Mutations in a minibinder against a DUF1934 domain protein

The target was a DUF1934 domain-containing protein from Eubacteriales.

Target sequence: MNNIKVKLVEAHQSQLKNFDVKKELQSVQEYVNGLEIELENRTVFLVCIQGNYDDFGKRTNTVFVIINNCGKAIRELHGVIKVKSCILHTVQFAKATIDFDEAFMGKIENNEGMLVHLNIPTRGLNQNKIFKSTELEVEFTDVRVTYVDE

Starting binder: DDDDDLYYEYLIYPLIRNGRIVGLTIAEIRVYKEDNIILILFIDIYLDDNGNILYIDIYLDRIDLDDDDMEMTFLGTYVPEV

The two are predicted to dock like this:
């Protein structure tokens, strides 16, 4: 069992007043607690929780936990996220670039995870779809961090 | 008569999270016909039960029709003062 603490990014901390947000955070924390993760590399890991495709907006609300295993607190994160469906091979997700600064994410300690939602443009579907974590493959590339001490 | 045929459209529709309406989305669509590029600025406005803005997420989507390529950039979040 890991000791990863999942939290909201700094920009979203006031949302903890909302009961639905608290429930989501607790549910995601329980999911992460149940993962058997071997965190051998000192880097940032990306965990995909689920995707919820809305056919009207043609975007998938994709829920991630981004885990700092770098050994030090980070205050900035850049990366590229690629998502693929394991079951629907004709579905295409936009390549997502993120740049989180300290004002957005805050300071994320080693062994902490950020809960984030990204609305990722999606082609190849014509109806609403919920993707379970096991139905999505994710890649997190071009990962760059800025440490609090730098 | 050149390359300035820019098609420009705004859509406003409910923002859905987990099957629930959580706010509004504004999509600003720009079509650059000569380049076969579509840019979409998504403004996702999250609202509380009283209609107050919780935060606004901004994305830029770029679709290259020649390469069938889609890229999305998270531009940032606006958090209003409370």
């Amino acid at each position: 069992m890991n000791n990863i603490k999942v939290k909201l990014v700094e920009a979203h901390q006031s949302q903890l007043k909302n009961f639905d947000v608290k429930k989501e955070l607790q549910s995601v924390q329980e999911y992460v607690n149940g993962l058997e993760i071997e965190l051998e590399n000192r880097t940032v890991f990306l965990v995909c929780i689920q995707g919820n495709y809305d056919d009207f907006g043609k975007r998938t609300n994709t829920v991630f936990v981004i885990i700092n295993n770098c050994g030090k607190a980070i205050r900035e994160l850049h990366g590229v996220i690629k998502v693929k469906s394991c079951i629907l091979h004709t579905v295409q997700f936009a390549k997502a670039t993120i740049d989180f600064d300290e004002a957005f994410m805050g300071k994320i300690e080693n062994n902490e995870g950020m809960l984030v939602h990204l609305n990722i443009p999606t082609r190849g579907l014509n109806q609403n779809k919920i993707f379970k974590s096991t139905e999505l493959e994710v890649e997190f590339t071009d990962v760059r961090v800025t440490y609090v001490d730098e | 008569d050149d390359d300035d045929d820019l098609y420009y459209e705004y859509l406003i529709y409910p923002l859905i999270r987990n099957g629930r309406i959580v706010g509004l989305t504004i999509a600003e669509i720009r079509v650059y016909k000569e380049d076969n590029i579509i840019l979409i600025l998504f403004i996702d406005i999250y609202l509380d039960d009283n209609g107050n803005i919780l935060y606004i997420d901004i994305y830029l989507d770029r679709i290259d029709l020649d390469d069938d390529d889609m890229e999305m950039t998270f531009l940032g979040t606006y958090v209003p003062e409370v």

All structures and binding effects here are predictions from computer-generated models of the interface, and none was measured.

1. With D61->L in its fourth strand, the binder was predicted to outbind the starting design. Both side chains packed against the target's P121, but a proline ring offers a carboxylate nothing to pair with, so leucine probably made the more comfortable neighbor. Elsewhere, binder P14 reached target F56 and binder Y46 hydrogen-bonded to target N119, while binder M70 slipped off P121. This variant became the current lead.

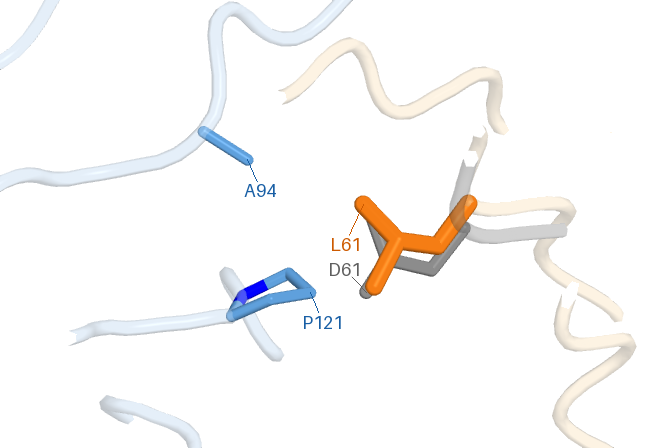
D61->L beside target A94 and P121, with the old side chain in gray, the new one in orange and target residues in blue. Each close-up shows one of several predicted models, with close polar atoms joined by dashes; the text follows the consensus of the predictions, so the two can differ.

2. When T73->R was engineered into the fifth strand, the model saw an essentially unchanged partner for the target. The threonine had only grazed target T97, whereas arginine lay against it and formed a salt bridge with target D99. An exposed ion pair often does little more than repay the water it displaces, which may explain the lack of benefit. T73 stayed.

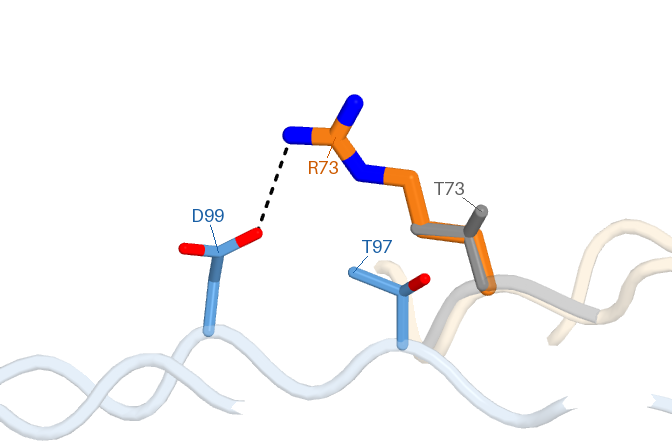
T73->R with target T97 and D99.

3. For Y13->N/F74->I, the predicted result was a large loss of binding relative to the current lead. In the first strand, Y13 had covered target F56 and G57, which asparagine largely vacated. In the fifth, F74 had packed against target I98, F100 and F104. Isoleucine kept the backbone hydrogen bonding to target T97 and the contact with I98, but reached neither phenylalanine. Either missing ring could plausibly account for the loss, and both mutations were dropped.

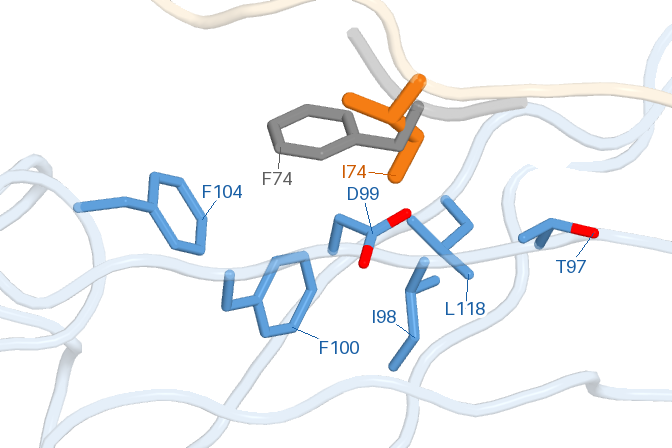
F74->I with target T97, I98, D99, F100, F104 and L118.

4. Carrying I16->V/R20->N, the binder was expected to track the current lead closely. The shorter valine in the first strand barely reached target D54, and asparagine in the second gave up the salt bridge to target D20. Meanwhile, binder R17 and N18 found target E24, and N18 traded target N52 for Q50. Either these new polar contacts compensated or the old ones were worth little. Neither mutation was kept.

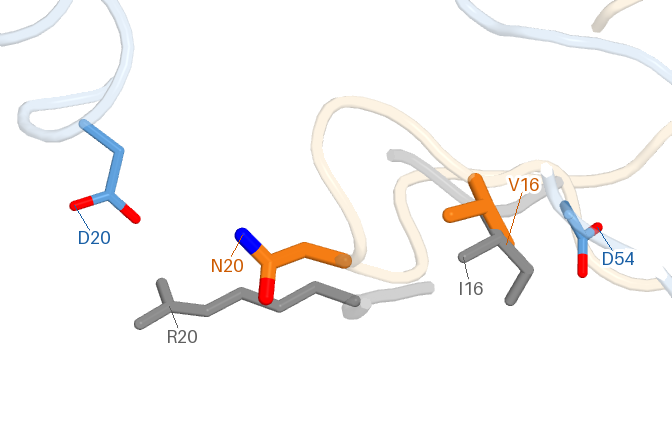
I16->V/R20->N with target D20 and D54.

5. Introducing Y13->F/M70->F left the target with a partner of about the same predicted affinity. F13 covered target F56 and G57 as tyrosine had, suggesting that the hydroxyl was dispensable. In the fifth strand, F70 retained methionine's contacts with target Q92, F93, A94 and R123 and extended to P121 and T122, though binder D68 lost its backbone hydrogen bond to Q92. The wider coverage brought no net gain, and the current lead stood.

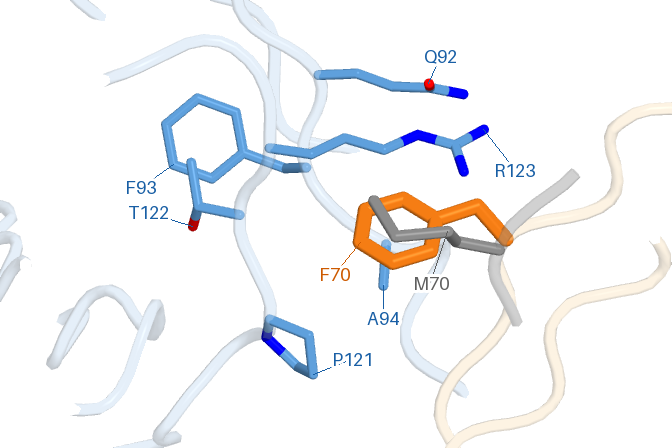
M70->F with target Q92, F93, A94, P121, T122 and R123.

6. Computed binding for Y55->F came out level with the current lead. This fourth-strand ring rested on target H12 and Q15 with or without its hydroxyl. The binder contacts from P14 and Y46 that had appeared in the first variant vanished at no evident cost, so they were probably peripheral. The mutation was not adopted here.

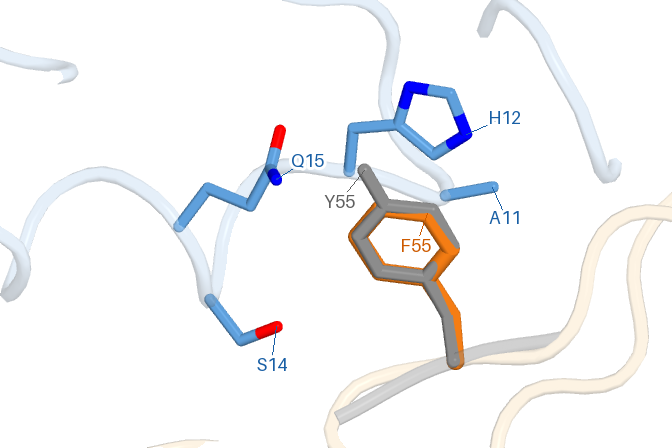
Y55->F with target A11, H12, S14 and Q15.

7. With D44->F/T77->I included, the binder was predicted to fall far short of the current lead. The complex could not be modelled with confidence, so the new contacts are unknown. Previously, D44 in the third strand had formed a salt bridge with target R59 and a hydrogen bond with target N119, while T77 in the fifth lay against target A11 and F104. Phenylalanine can reproduce neither polar interaction, making it a reasonable suspect, although the effect of I77 could not be separated. Both were discarded.

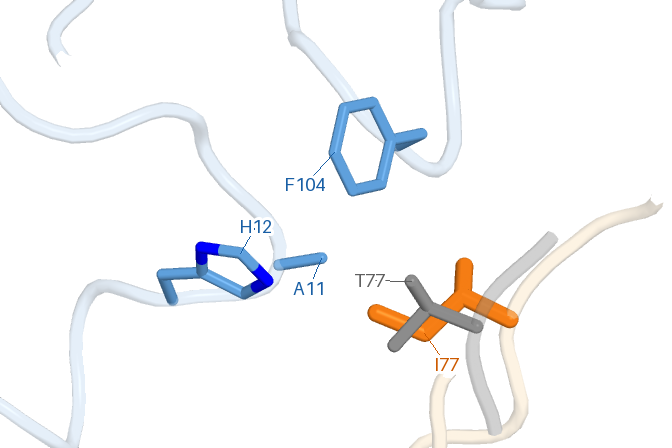
T77->I with target A11, H12 and F104.

8. Building in Y59->S/E71->Q gave the target a partner that was, by prediction, neither tighter nor looser. Y59 in the fourth strand had packed on target N119 and hydrogen-bonded to its backbone, and serine did neither. Q71 in the fifth still lay along target K95 but lacked glutamate's salt bridge. Apparently neither the tyrosine nor this charge pair was essential, however convincing they looked. The current lead was retained.

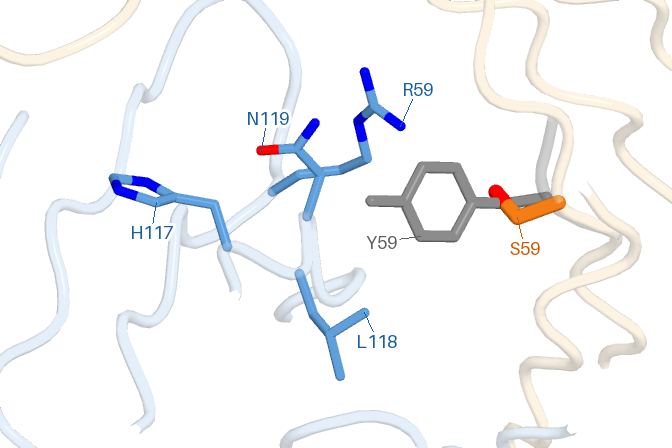
Y59->S with target R59, H117, L118 and N119.

9. The M72->Q/F74->N variant showed a large drop in predicted binding. Both fifth-strand positions kept their backbone hydrogen bonds to the target strand bearing K95 and T97. However, Q72 lost methionine's packing on target A96 and I120, gaining a hydrogen bond to the target's N119 backbone, and N74 abandoned target I98, F100 and F104 altogether. Strand pairing therefore seemed insufficient without nonpolar side chains covering this greasy surface. The blame could not be divided between the mutations, and neither was carried forward.

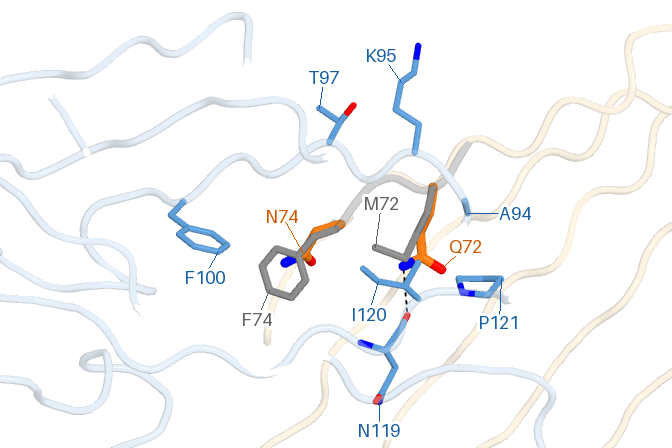
M72->Q/F74->N with target A94, K95, T97, F100, N119, I120 and P121.

10. With F42->E in the third strand, the binder was expected to underperform the current lead. The ring had packed against target R59, and glutamate formed a salt bridge with it instead. At the same time, binder D44 lost its own salt bridge to R59 and binder T25 lost its hydrogen bond. The new acid apparently competed for an arginine that was already well served, while removing a face for it to lie on. F42 stayed.

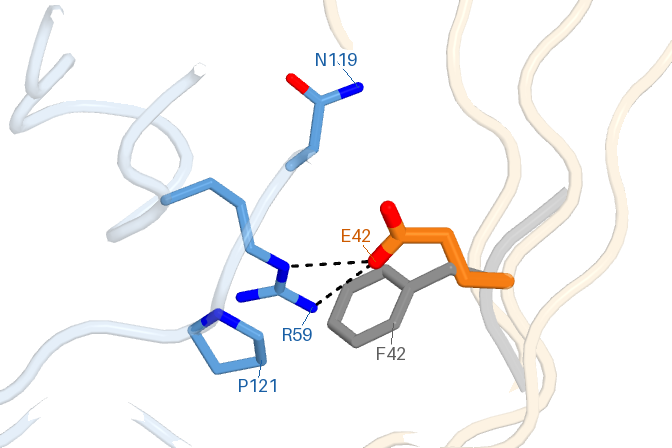
F42->E with target R59, N119 and P121.

11. Engineering I21->P into the second strand left the binder an equivalent partner in the model. Neither residue made lasting contact with the target, and the only loss was binder P14's contact with target F56. Proline can disrupt a strand by removing a backbone hydrogen-bond donor, but no such penalty showed in predicted binding. The mutation was set aside.

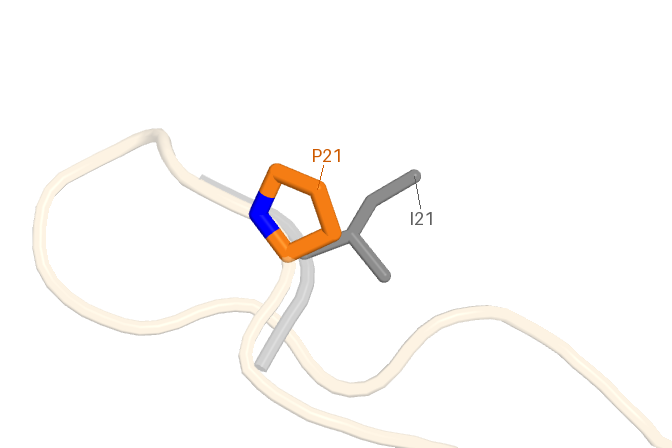
I21->P, with no target residue near enough to be drawn.

12. For T77->S, the predicted outcome was parity with the current lead. Serine still touched target F104 but, lacking threonine's methyl group, no longer packed on target A11. That small contact appeared to contribute little, and the threonine was kept.

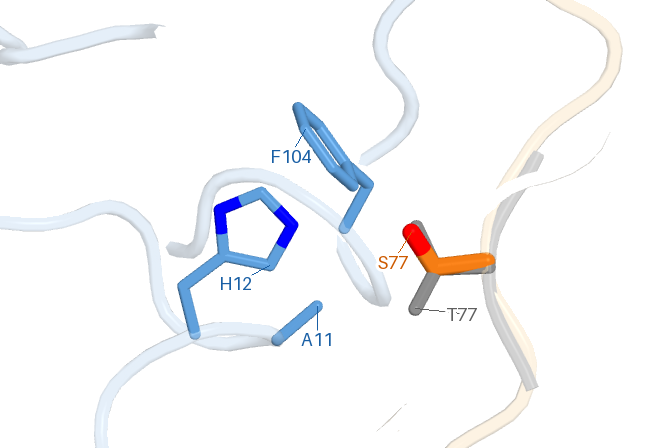
T77->S with target A11, H12 and F104.

13. A binder containing Y55->L/T77->I was predicted to bind less well than the current lead. L55 still packed on target H12 and Q15, whereas I77 only brushed target A11 and F104 despite being larger than threonine. Position 77 may prefer a small hydroxyl-bearing residue, or position 55 a flat ring. This milder loss, with the same I77, also suggested that D44->F had contributed to the collapse in variant 7. Neither mutation was taken up.

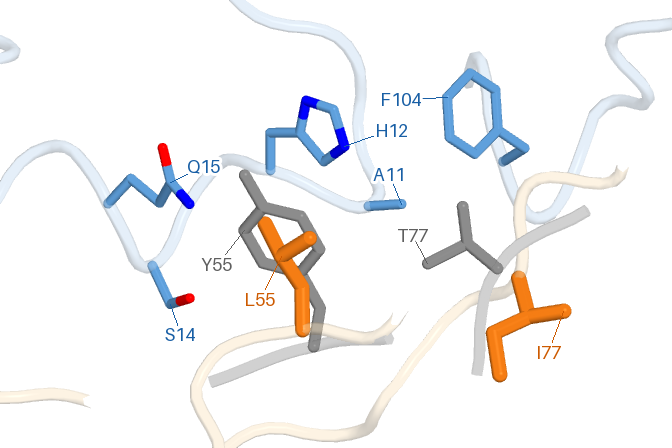
Y55->L/T77->I with target A11, H12, S14, Q15 and F104.

14. Putting F42->Y into the binder made no appreciable difference to how tightly the target was expected to hold it. Tyrosine packed on target R59 just as phenylalanine had, and the surrounding contacts survived. Set beside the glutamate result, this pointed to an aromatic face as the useful feature, with the hydroxyl optional. The current lead remained.

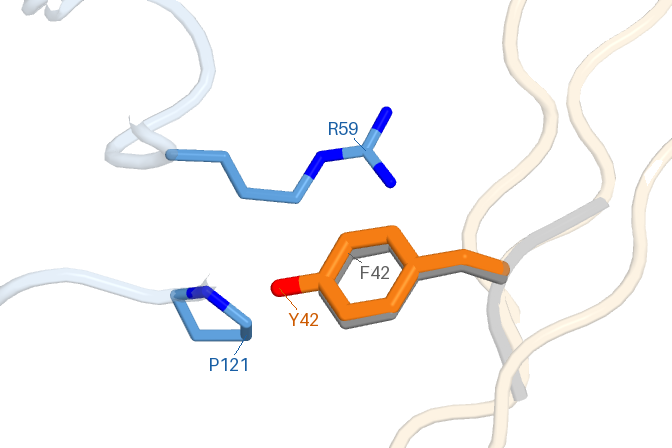
F42->Y with target R59 and P121.

15. Modelled binding of the T73->K variant matched that of the current lead. Lysine, like threonine, hardly touched target T97, and it did not reproduce arginine's salt bridge to target D99. With all three residues performing alike, this side chain seemed to matter little, and it was left as threonine.

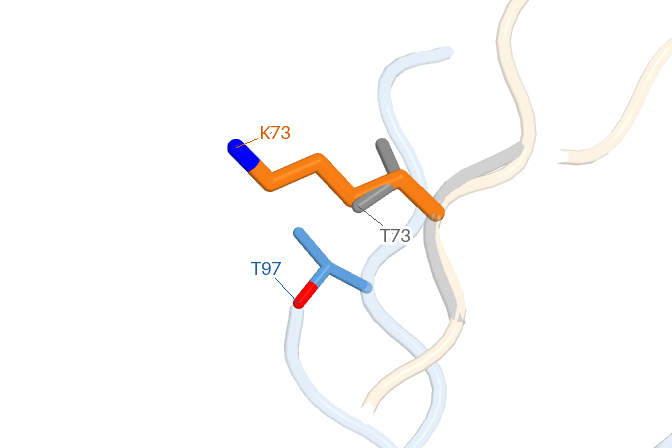
T73->K with target T97.

16. With M70->D present, the binder was predicted to keep pace with the current lead. Aspartate gave up packing on target Q92 and F93, but kept the contact with A94 and the backbone pairing with K95, and formed a salt bridge with target R123. Neighboring binder E71 lost its salt bridge to K95. The new ion pair may have offset the lost packing, or the backbone may do most of the work here. M70 was retained.

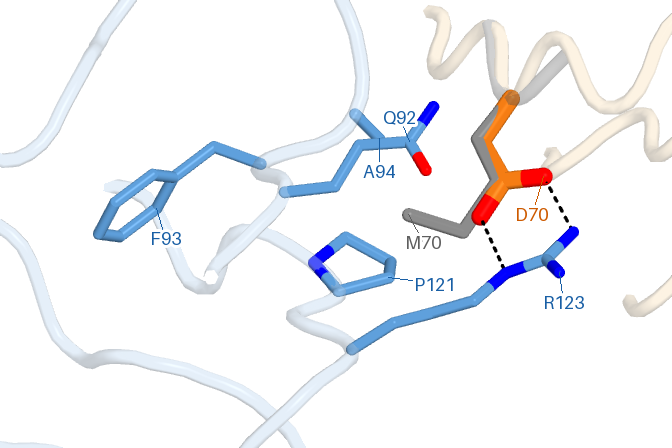
M70->D with target Q92, F93, A94, P121 and R123.

17. When I16->L/Y55->F was introduced, the target gained a tighter predicted partner. L16 packed on target D54 as isoleucine had, and F55 stayed on target H12 and Q15. Since Y55->F alone had been neutral, the gain probably came from the leucine or from the combination. Binder R17 and N18 picked up target E24, and N18 switched from target N52 to Q50, but the same rearrangement had accompanied variant 4 without benefit. The contacts thus left the gain unexplained. Both mutations entered the current lead.

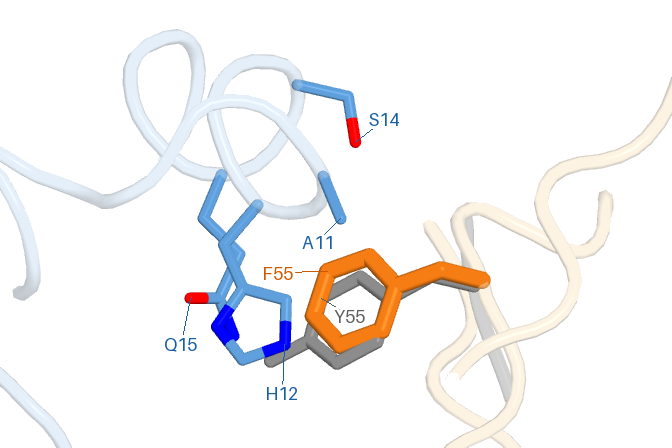
Y55->F with target A11, H12, S14 and Q15.

The best design overall combined I16->L, Y55->F and D61->L. It was predicted to bind far better than the starting design, with a confidently modelled interface.

Final binder: DDDDDLYYEYLIYPLLRNGRIVGLTIAEIRVYKEDNIILILFIDIYLDDNGNILFIDIYLLRIDLDDDDMEMTFLGTYVPEV

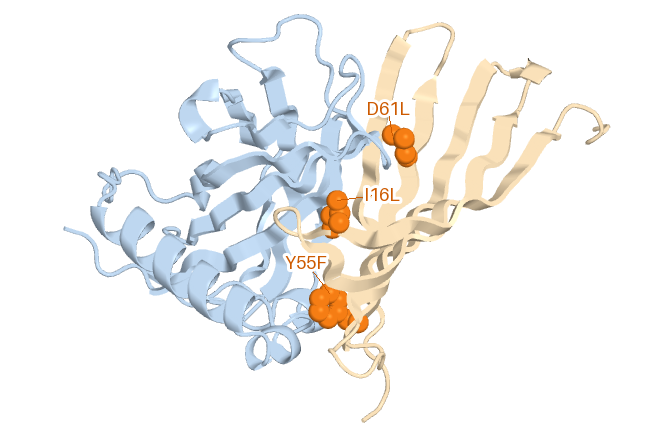
The final complex, with the target in pale blue, the binder in pale orange and the side chains that differ from the start as orange spheres.

For this target, the predictions favored a binder strand paired with the target backbone at K95 and T97, backed by nonpolar side chains. Binder M72 covered target A96, I120 and P121, F74 covered target I98, F100 and F104, and L61 suited P121 better than aspartate did. They also favored an aromatic residue at binder position 42 against target R59, with D44 as that arginine's acidic partner. The best models had rings at binder position 13, over target F56 and G57, and at 55, over target H12 and Q15, together with leucine at 16 against target D54. Threonine or serine served at binder position 77. Much of this evidence came from paired mutations, so the individual contributions remain uncertain.

The predictions argued against making binder positions 72 and 74 polar together, removing the rings at 13 and 74 together, or adding a competing acid at 42. Both variants with isoleucine at 77 also fared badly, especially the one that replaced D44. Binder positions 20, 21, 59, 70, 71 and 73 tolerated the substitutions tried, and none of the salt bridges made by a newly introduced side chain improved predicted binding.